Designing a minibinder against a Sedimenticola tautomerase family protein

The surface covered by the binder was a patchwork of loops and short stretches of helix on a tautomerase family protein from Sedimenticola. It took in the target's amino terminus and mixed acidic and basic side chains with prolines, exposed backbone and nonpolar patches. The binder was a helical miniprotein of 91 residues. All structures and effects described here were computed predictions, not measurements.

Target sequence: MPIVTITLRAGRPASEIRAIMDAVHNATVNAFDVPETSRNQRLVEIAPEYLFYPQGRSEDFLTVEIASFPGRPPEQKAALFQQITTNLQQAADIAPGDVMILIHEPPKQNWGINGRPASQHKPRA

Starting binder sequence: MNRKEAYERFKFIIERFKRFELSYYKGAGVSEEALAFLSRLHDRLQVRYLEEFKALIEGEEDEEVLEYLVELNYTDFPAEAHRRFMAYLRR

Predicted starting complex, target first:
């Protein structure tokens, strides 16, 4: 159940925005084994005058922030980083150097789902 | 998804994770003894996690809850498998 936020420069056509969102989602499905129907995404467009990007990046620079449950090992996260980057290059011709990804892993008690902490959704242990 | 689908999804994910981990560590050059340990570790954990998951979803008919339970409980398996394999490698 990852929560995914994609932030990028405003101005891309809607079809390209769709392709970018699909590219990231498909990576979470493949690398994190997220069910395809468990899509929790938003895309945030930033006006060019309010978006600065690091040296060595282009106007295609984007960030992907992913909140996920803790427990996945480092190699699985590395696979996700590679898959997102590859998918974005294929879908929208975004250079790997223009993709920055951050994973947050809040403890299960910090996830409020159906009005309860996710840590309370297990049967008696 | 219904209960049968949730069980099969959970099983598919943990079996796929085993294959991913074996492939990763084989490529990383760990010994054949370490790969055999990893394989047996996953097999043992899969038995327990599948039994616990089957018990967890028993009687649950809400398909959204079932899908949620797969996602909620999946990451515990890779976390435990990773911890135990790292401990093995450090011995």
């Amino acid at each position: 159940m990852p929560i995914v936020t994609i932030t990028l420069r405003a101005g891309r056509p809607a079809s390209e925005i769709r392709a970018i969102m699909d590219a990231v989602h498909n990576a979470t499905v493949n690398a994190f084994d997220v069910p395809e129907t468990s899509r929790n995404q938003r895309l945030v467009e930033i006006a060019p005058e309010y978006l600065f990007y690091p040296q060595g990046r282009s106007e295609d620079f984007l960030t992907v922030e992913i909140a996920s449950f803790p427990g996945r090992p480092p190699e699985q996260k590395a696979a996700l980083f590679q898959q997102i980057t590859t998918n974005l290059q294929q879908a929208a011709d975004i250079a790997p150097g223009d993709v920055m990804i951050l994973i947050h892993e809040p403890p299960k008690q910090n996830w409020g789902i159906n009005g309860r902490p996710a840590s309370q959704h297990k049967p008696r242990a | 998804m219904n209960r049968k689908e949730a069980y099969e999804r959970f099983k598919f994910i943990i079996e796929r994770f085993k294959r991913f981990e074996l492939s990763y560590y084989k490529g990383a050059g760990v010994s054949e003894e370490a790969l055999a340990f990893l394989s047996r570790l996953h097999d043992r954990l899969q038995v327990r996690y599948l039994e616990e998951f089957k018990a967890l979803i028993e009687g649950e008919e809400d398909e959204e809850v079932l899908e949620y339970l797969v996602e909620l409980n999946y990451t515990d398996f890779p976390a435990e498998a990773h911890r135990r394999f790292m401990a093995y490698l450090r011995r």

In the starting model, the binder's first helix lay against target Asp33 and the stretch from Pro73 to Ala79. Its third helix met target Met1, the loop from Phe69 to Pro73, and the region around Lys108. Each variant carried one substitution and was compared with the reference, meaning the best design up to that point, initially the starting binder.

A81V, in the third helix, greatly reduced predicted binding. Neither alanine nor valine made a lasting contact with the target, although binder Glu21 lost its packing on target Glu75, and binder Leu72 on target His121. Valine branches close to the backbone and suits helices less well than alanine, so the effect may have been indirect.

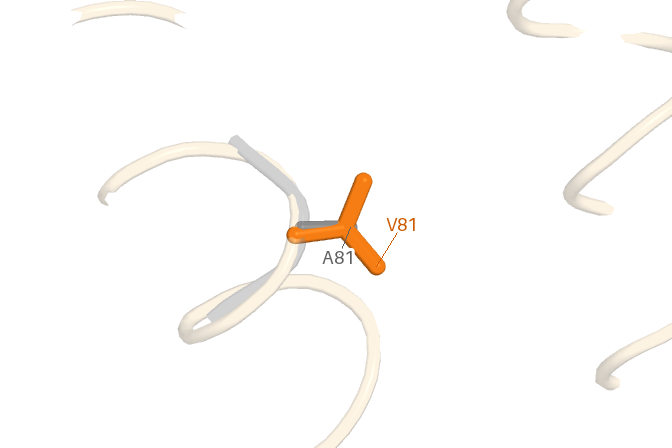
A81V, with the old side chain gray and the new one orange; target residues, blue in these close-ups, were too distant to be drawn here. In every panel, a dashed line is a polar contact in that particular model; only those that persist from model to model count as bonds in the text.

Y68Q, in the same helix, was predicted to destabilize the complex severely. The tyrosine had packed against target Met1, Ile113 and His121, whereas the glutamine variant could not be placed reliably on the target. A flexible amide was probably a poor replacement for a broad ring on this largely nonpolar patch.

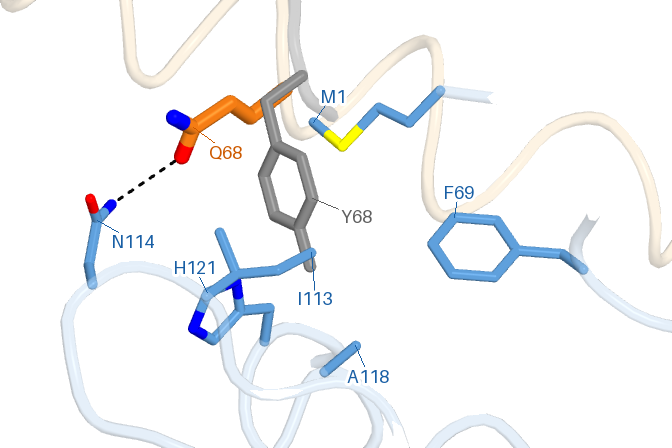
Y68Q beside target Met1, Phe69, Ile113, Asn114, Ala118 and His121.

With F20R, in the first helix, predicted binding fell sharply. The phenylalanine had rested on target Glu75, Gln76 and Ala79, and without it the binding arrangement became uncertain. Arginine might in principle have paired with Glu75, but the loss of a flat, hydrophobic surface apparently mattered more.

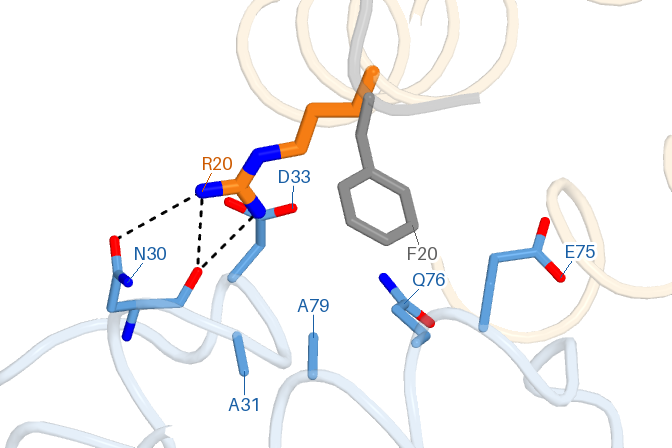
F20R with target Asn30, Ala31, Asp33, Glu75, Gln76 and Ala79.

At the neighboring position, E21L also reduced predicted binding by a large margin. The binder's glutamate had packed against target Glu75 despite their like charges. Leucine removed that apparent repulsion, yet no dependable arrangement of the complex emerged. The starting contacts did not explain this result.

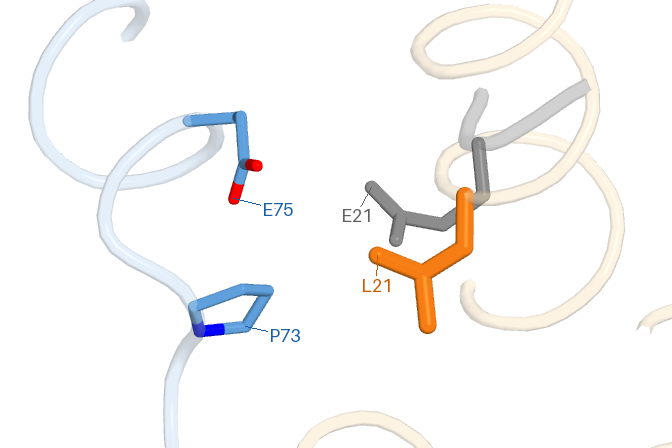
E21L near target Pro73 and Glu75.

R16H, in the first helix, was predicted to destabilize the complex. Arginine had packed on target Asp33, formed a salt bridge with it, and hydrogen-bonded to the backbone of target Asn30. Histidine still packed on Asp33 and hydrogen-bonded to it, while binder Tyr74 gained a hydrogen bond to the backbone of target Phe32. These seemingly did not make up for the salt bridge and backbone bond that the shorter, mostly neutral side chain gave up.

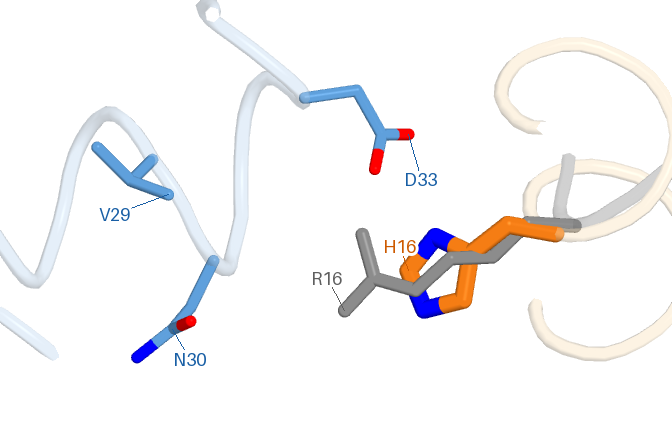
R16H with target Val29, Asn30 and Asp33.

Predicted binding was strongly reduced by E71K, in the third helix. The glutamate had hydrogen-bonded to target Ser38 and the backbone of target Met1, and had packed on Met1 and Pro35. The lysine variant had no trustworthy placement. Lysine cannot accept hydrogen bonds, and its positive charge may have been unwelcome near the target's amino terminus.

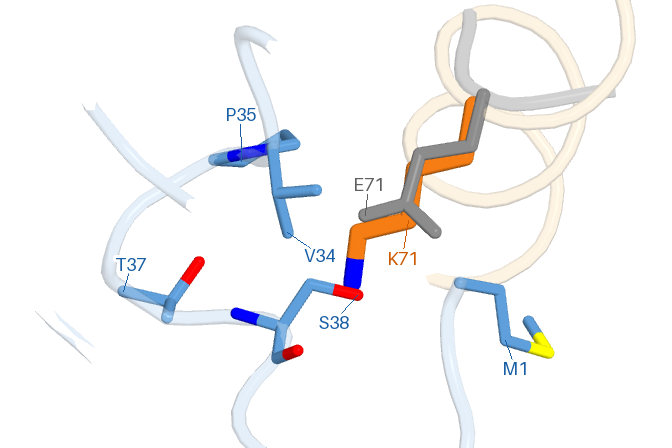
E71K, laid onto the earlier design's pose, with target Met1, Val34, Pro35, Thr37 and Ser38.

F20M brought a large reduction in predicted binding. Methionine preserved the hydrophobic character of the ring that had covered target Glu75, Gln76 and Ala79, but the model no longer settled on a convincing complex. Together with the arginine result, this suggested that the site needed the shape and rigidity of phenylalanine.

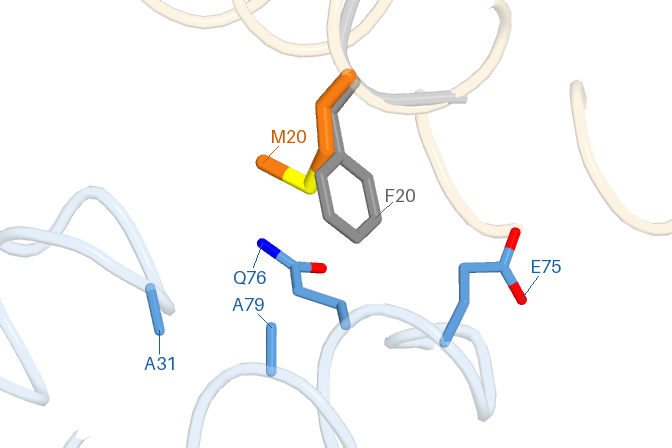
F20M alongside target Ala31, Glu75, Gln76 and Ala79.

R16Y was predicted to destabilize the complex greatly. The binder's position became uncertain, so no new contacts could be assigned. Like histidine, tyrosine could not reproduce the salt bridge to target Asp33, and its larger ring may have been harder to fit beside the backbone of target Asn30.

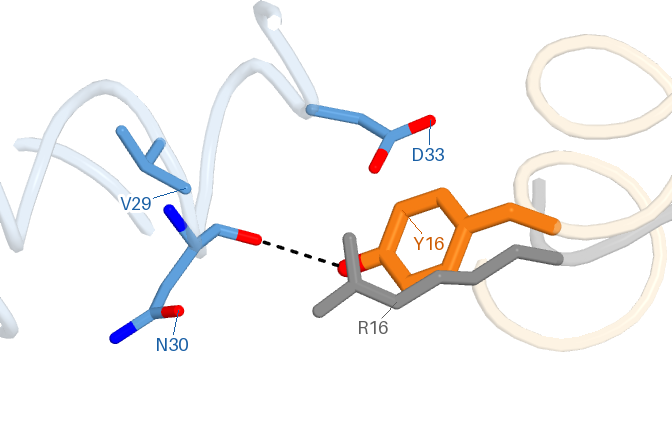
R16Y beside target Val29, Asn30 and Asp33.

For Y68S, predicted binding dropped steeply. Serine retained a hydroxyl but lacked the ring that had spanned target Met1, Ile113 and His121, and this variant could not be positioned reliably either. Both polar replacements therefore pointed to packing as the tyrosine's likely contribution.

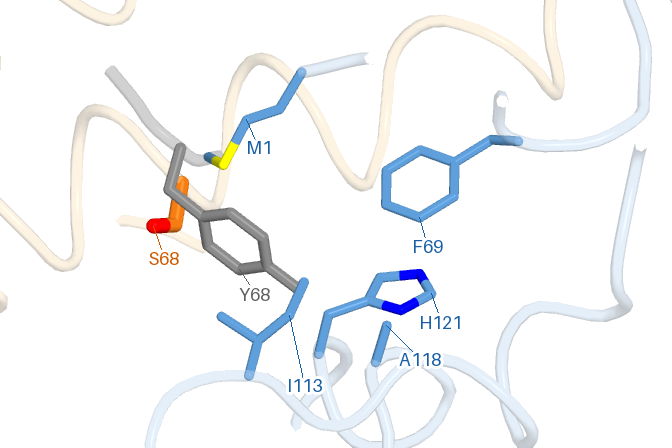
Y68S with target Met1, Phe69, Ile113, Ala118 and His121.

L72H, one helical turn farther along, reduced predicted binding severely. Leucine had nestled among target Phe69, Lys108, Ala118 and His121, with its backbone hydrogen-bonded to Lys108. The histidine variant yielded no credible binding arrangement. Its flat, polar ring probably suited neither the shape nor the chemistry of that niche.

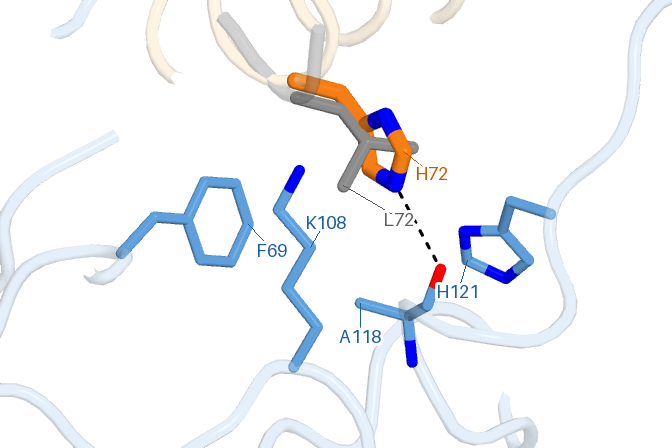
L72H among target Phe69, Lys108, Ala118 and His121.

N73Y, also in the third helix, left predicted binding essentially unchanged. Asparagine had only grazed target Lys122, and tyrosine found no persistent partner. Nearby, binder Thr75 gained a hydrogen bond to target Lys108 and lost its packing on target Arg72. The position appeared peripheral, and the substitution was not retained.

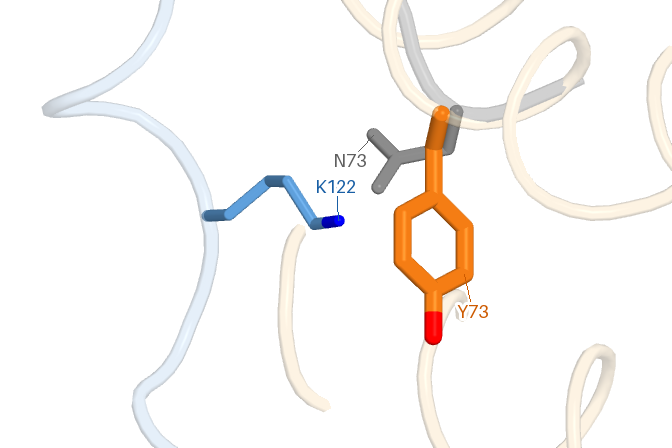
N73Y near target Lys122.

With L56H, in the second helix, predicted binding was reduced. Histidine packed on target Lys122 as leucine had, but binder Leu72 lost contact with target His121. The cost may have come from that indirect shift, since the contact at position 56 gave no explanation.

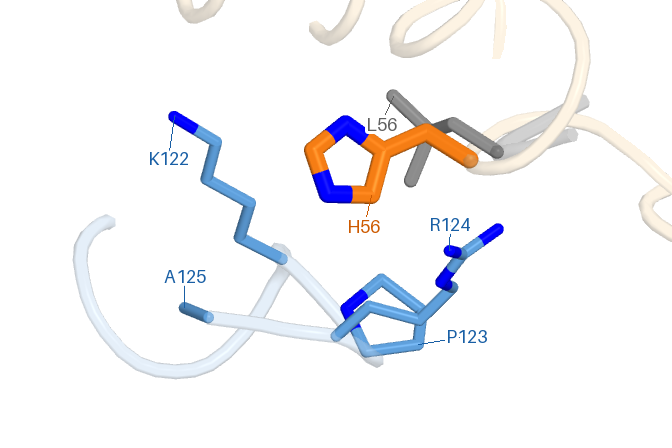
L56H with target Lys122, Pro123, Arg124 and Ala125.

R9F, in the first helix, improved predicted binding. Arginine's hydrogen bond to the backbone of target Asp33 gave way to phenylalanine packing on target Pro35. Binder Glu67 also came to pack on Pro35, binder Tyr68 and Tyr74 gained hydrogen bonds to target His121 and Asp33 respectively, and binder Leu56 left target Lys122. Aromatic rings pack well against proline, which plausibly outweighed the loss of an exposed hydrogen bond. This variant became the reference.

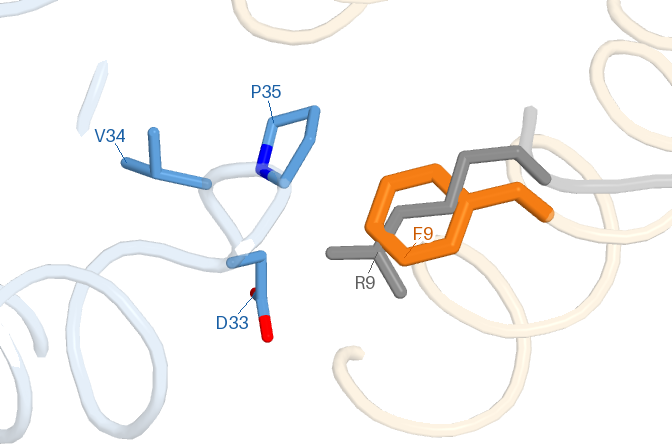
R9F beside target Asp33, Val34 and Pro35.

On that background, L56E left predicted binding about the same. Leucine now lay against target Pro123, and glutamate did likewise. Binder Phe9 gained packing on target Val34 and binder Arg16 a hydrogen bond to the backbone of target Val29, while binder Tyr68 lost its bond to target His121. Why this edge position tolerated glutamate but had fared worse with histidine was unclear, and the backgrounds differed. Leucine was kept.

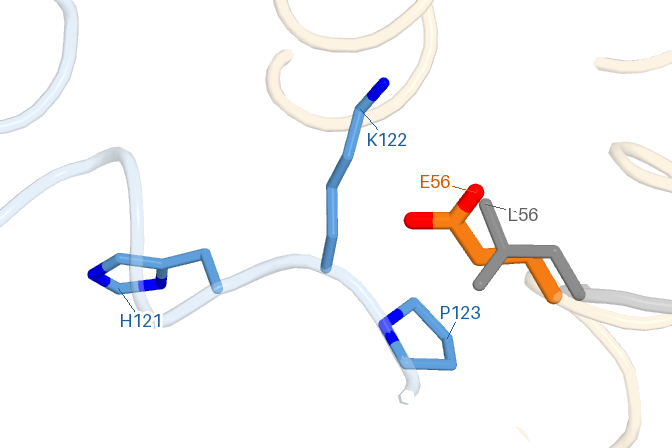
L56E with target His121, Lys122 and Pro123.

I13A, one turn from binder Phe9, was predicted to stabilize the complex. Alanine still touched target Asp33, as isoleucine had, and Phe9 extended its packing to target Asp33 and Val34. Removing bulk probably let the ring settle more closely on this loop. The new reference carried R9F and I13A.

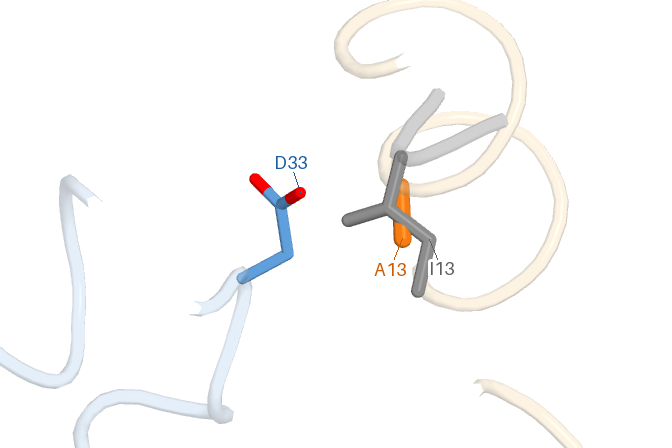
I13A next to target Asp33.

E71P greatly reduced predicted binding. Proline packed on target Met1 and Phe69 but lost glutamate's packing on target Pro35 and its hydrogen bonds to Met1 and Ser38. Binder Glu67 picked up a bond to target Ser38, while binder Tyr68 stopped packing on target His121. Like lysine, proline removed the carboxylate, and its lack of a backbone amide hydrogen may also have disturbed the helix.

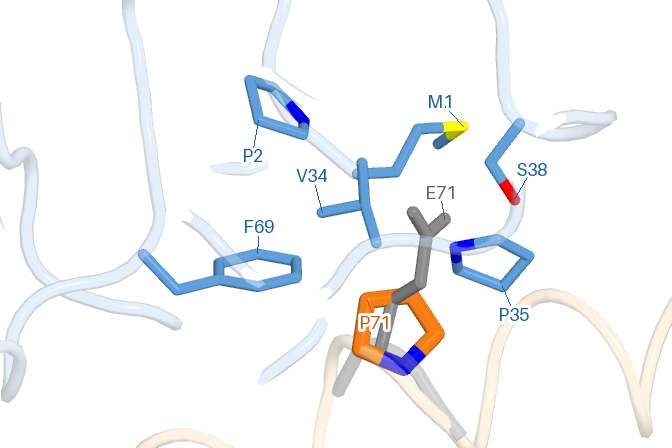
E71P with target Met1, Pro2, Val34, Pro35, Ser38 and Phe69.

Predicted binding was improved by P78T, in the third helix. Proline had merely brushed target Gly71, Pro73 and Gln76, whereas threonine hydrogen-bonded to the backbone of Gly71. Binder Arg16 regained packing on target Asp33. Binder Glu71 gave up its hydrogen bonds to target Met1 and Ser38 and its packing on Pro35, instead packing on target Phe69 and forming a salt bridge with target Arg72. The new backbone bond, a more regular helix and this rearrangement could all have contributed. P78T joined R9F and I13A in the reference.

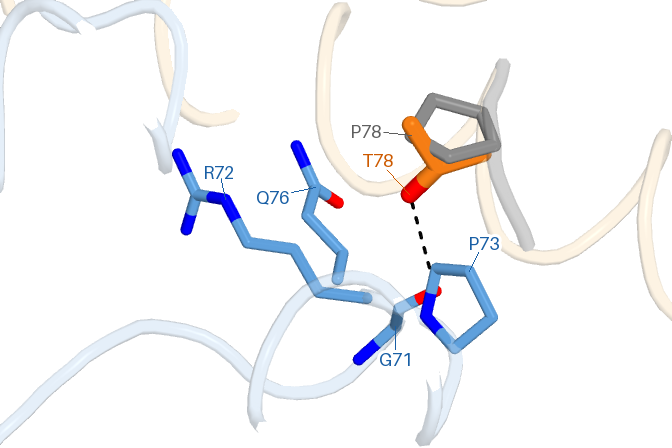
P78T beside target Gly71, Arg72, Pro73 and Gln76.

Y74W, a turn earlier in that helix, was predicted to destabilize the complex considerably. Tyrosine had hydrogen-bonded to target Asp33 and Gln76 and packed on target Asp33 and Arg72. Of these contacts, tryptophan kept only the packing on Asp33, adding a hydrogen bond to the backbone of target Phe32. Binder Glu71 recovered its bond to target Met1, but binder Arg16 lost packing on target Asn30. The bulkier ring apparently could not replace a hydroxyl that linked two parts of the target.

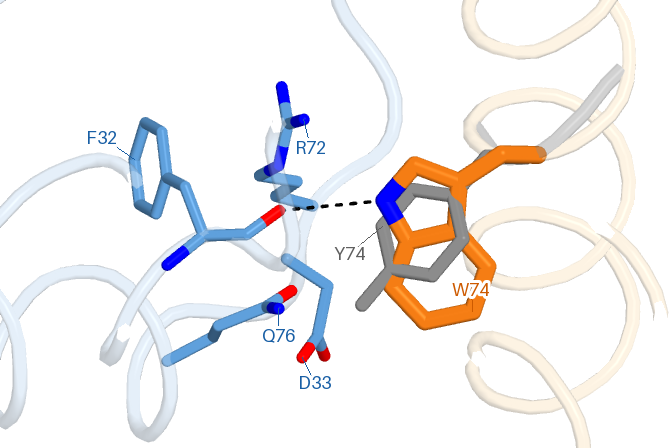
Y74W with target Phe32, Asp33, Arg72 and Gln76.

A13L reduced predicted binding. Leucine packed on target Asp33, which alanine by then touched only lightly, but binder Phe9 lost target Asp33 and Val34, and the binder's Met1 lost target Pro35. Gains elsewhere did not compensate: binder Tyr25 and His82 packed on target Glu75 and Pro74 respectively, and binder Glu71 hydrogen-bonded to the backbone of target Met1. As with isoleucine, bulk at position 13 seemed to keep Phe9 from lying fully against the loop, so alanine stayed.

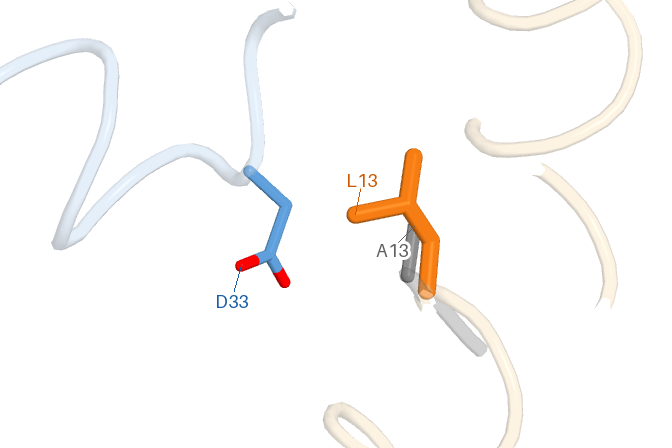
A13L next to target Asp33.

The best design overall combined R9F, I13A and P78T. Its predicted binding was greatly improved over the start, and its interface was modelled with confidence.

Final binder sequence: MNRKEAYEFFKFAIERFKRFELSYYKGAGVSEEALAFLSRLHDRLQVRYLEEFKALIEGEEDEEVLEYLVELNYTDFTAEAHRRFMAYLRR

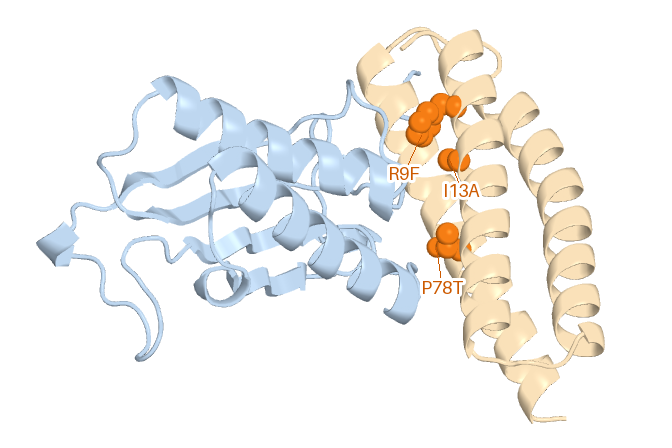
The whole final complex, with the target pale blue, the binder pale orange, and side chains that differ from the start shown as orange spheres.

Along the binder's first helix, the predictions favored an aromatic ring at position 9 over target Asp33, Val34 and Pro35, with a small residue at 13 to leave it room. They favored arginine at 16, pairing with target Asp33 and reaching the backbone of Asn30, and phenylalanine at 20 against target Glu75, Gln76 and Ala79. Glutamate at 21 was preferred to leucine despite the like charge nearby.

Along the third helix, they favored tyrosine at 68 and leucine at 72 for the patch formed by target Met1, Phe69, Ile113 and Ala118. Position 71 was best served by glutamate, which ended up paired with target Arg72. Tyrosine at 74 linked target Asp33 and Gln76, and threonine at 78 supplied a hydrogen bond to the backbone of target Gly71. Binder Phe17, Tyr24, Tyr25, Glu67, Thr75, Asp76, Ala79 and His82 also contacted the target but were never substituted, so their requirements remained untested.

The predictions argued against polar replacements at binder positions 68 and 72, flexible side chains at 20, rings at 16, lysine or proline at 71, and extra bulk at 13 or 74. The peripheral positions 56 and 73 offered no gain with the residues tried, and valine at 81 showed that even a residue with no lasting target contact could carry a large predicted cost.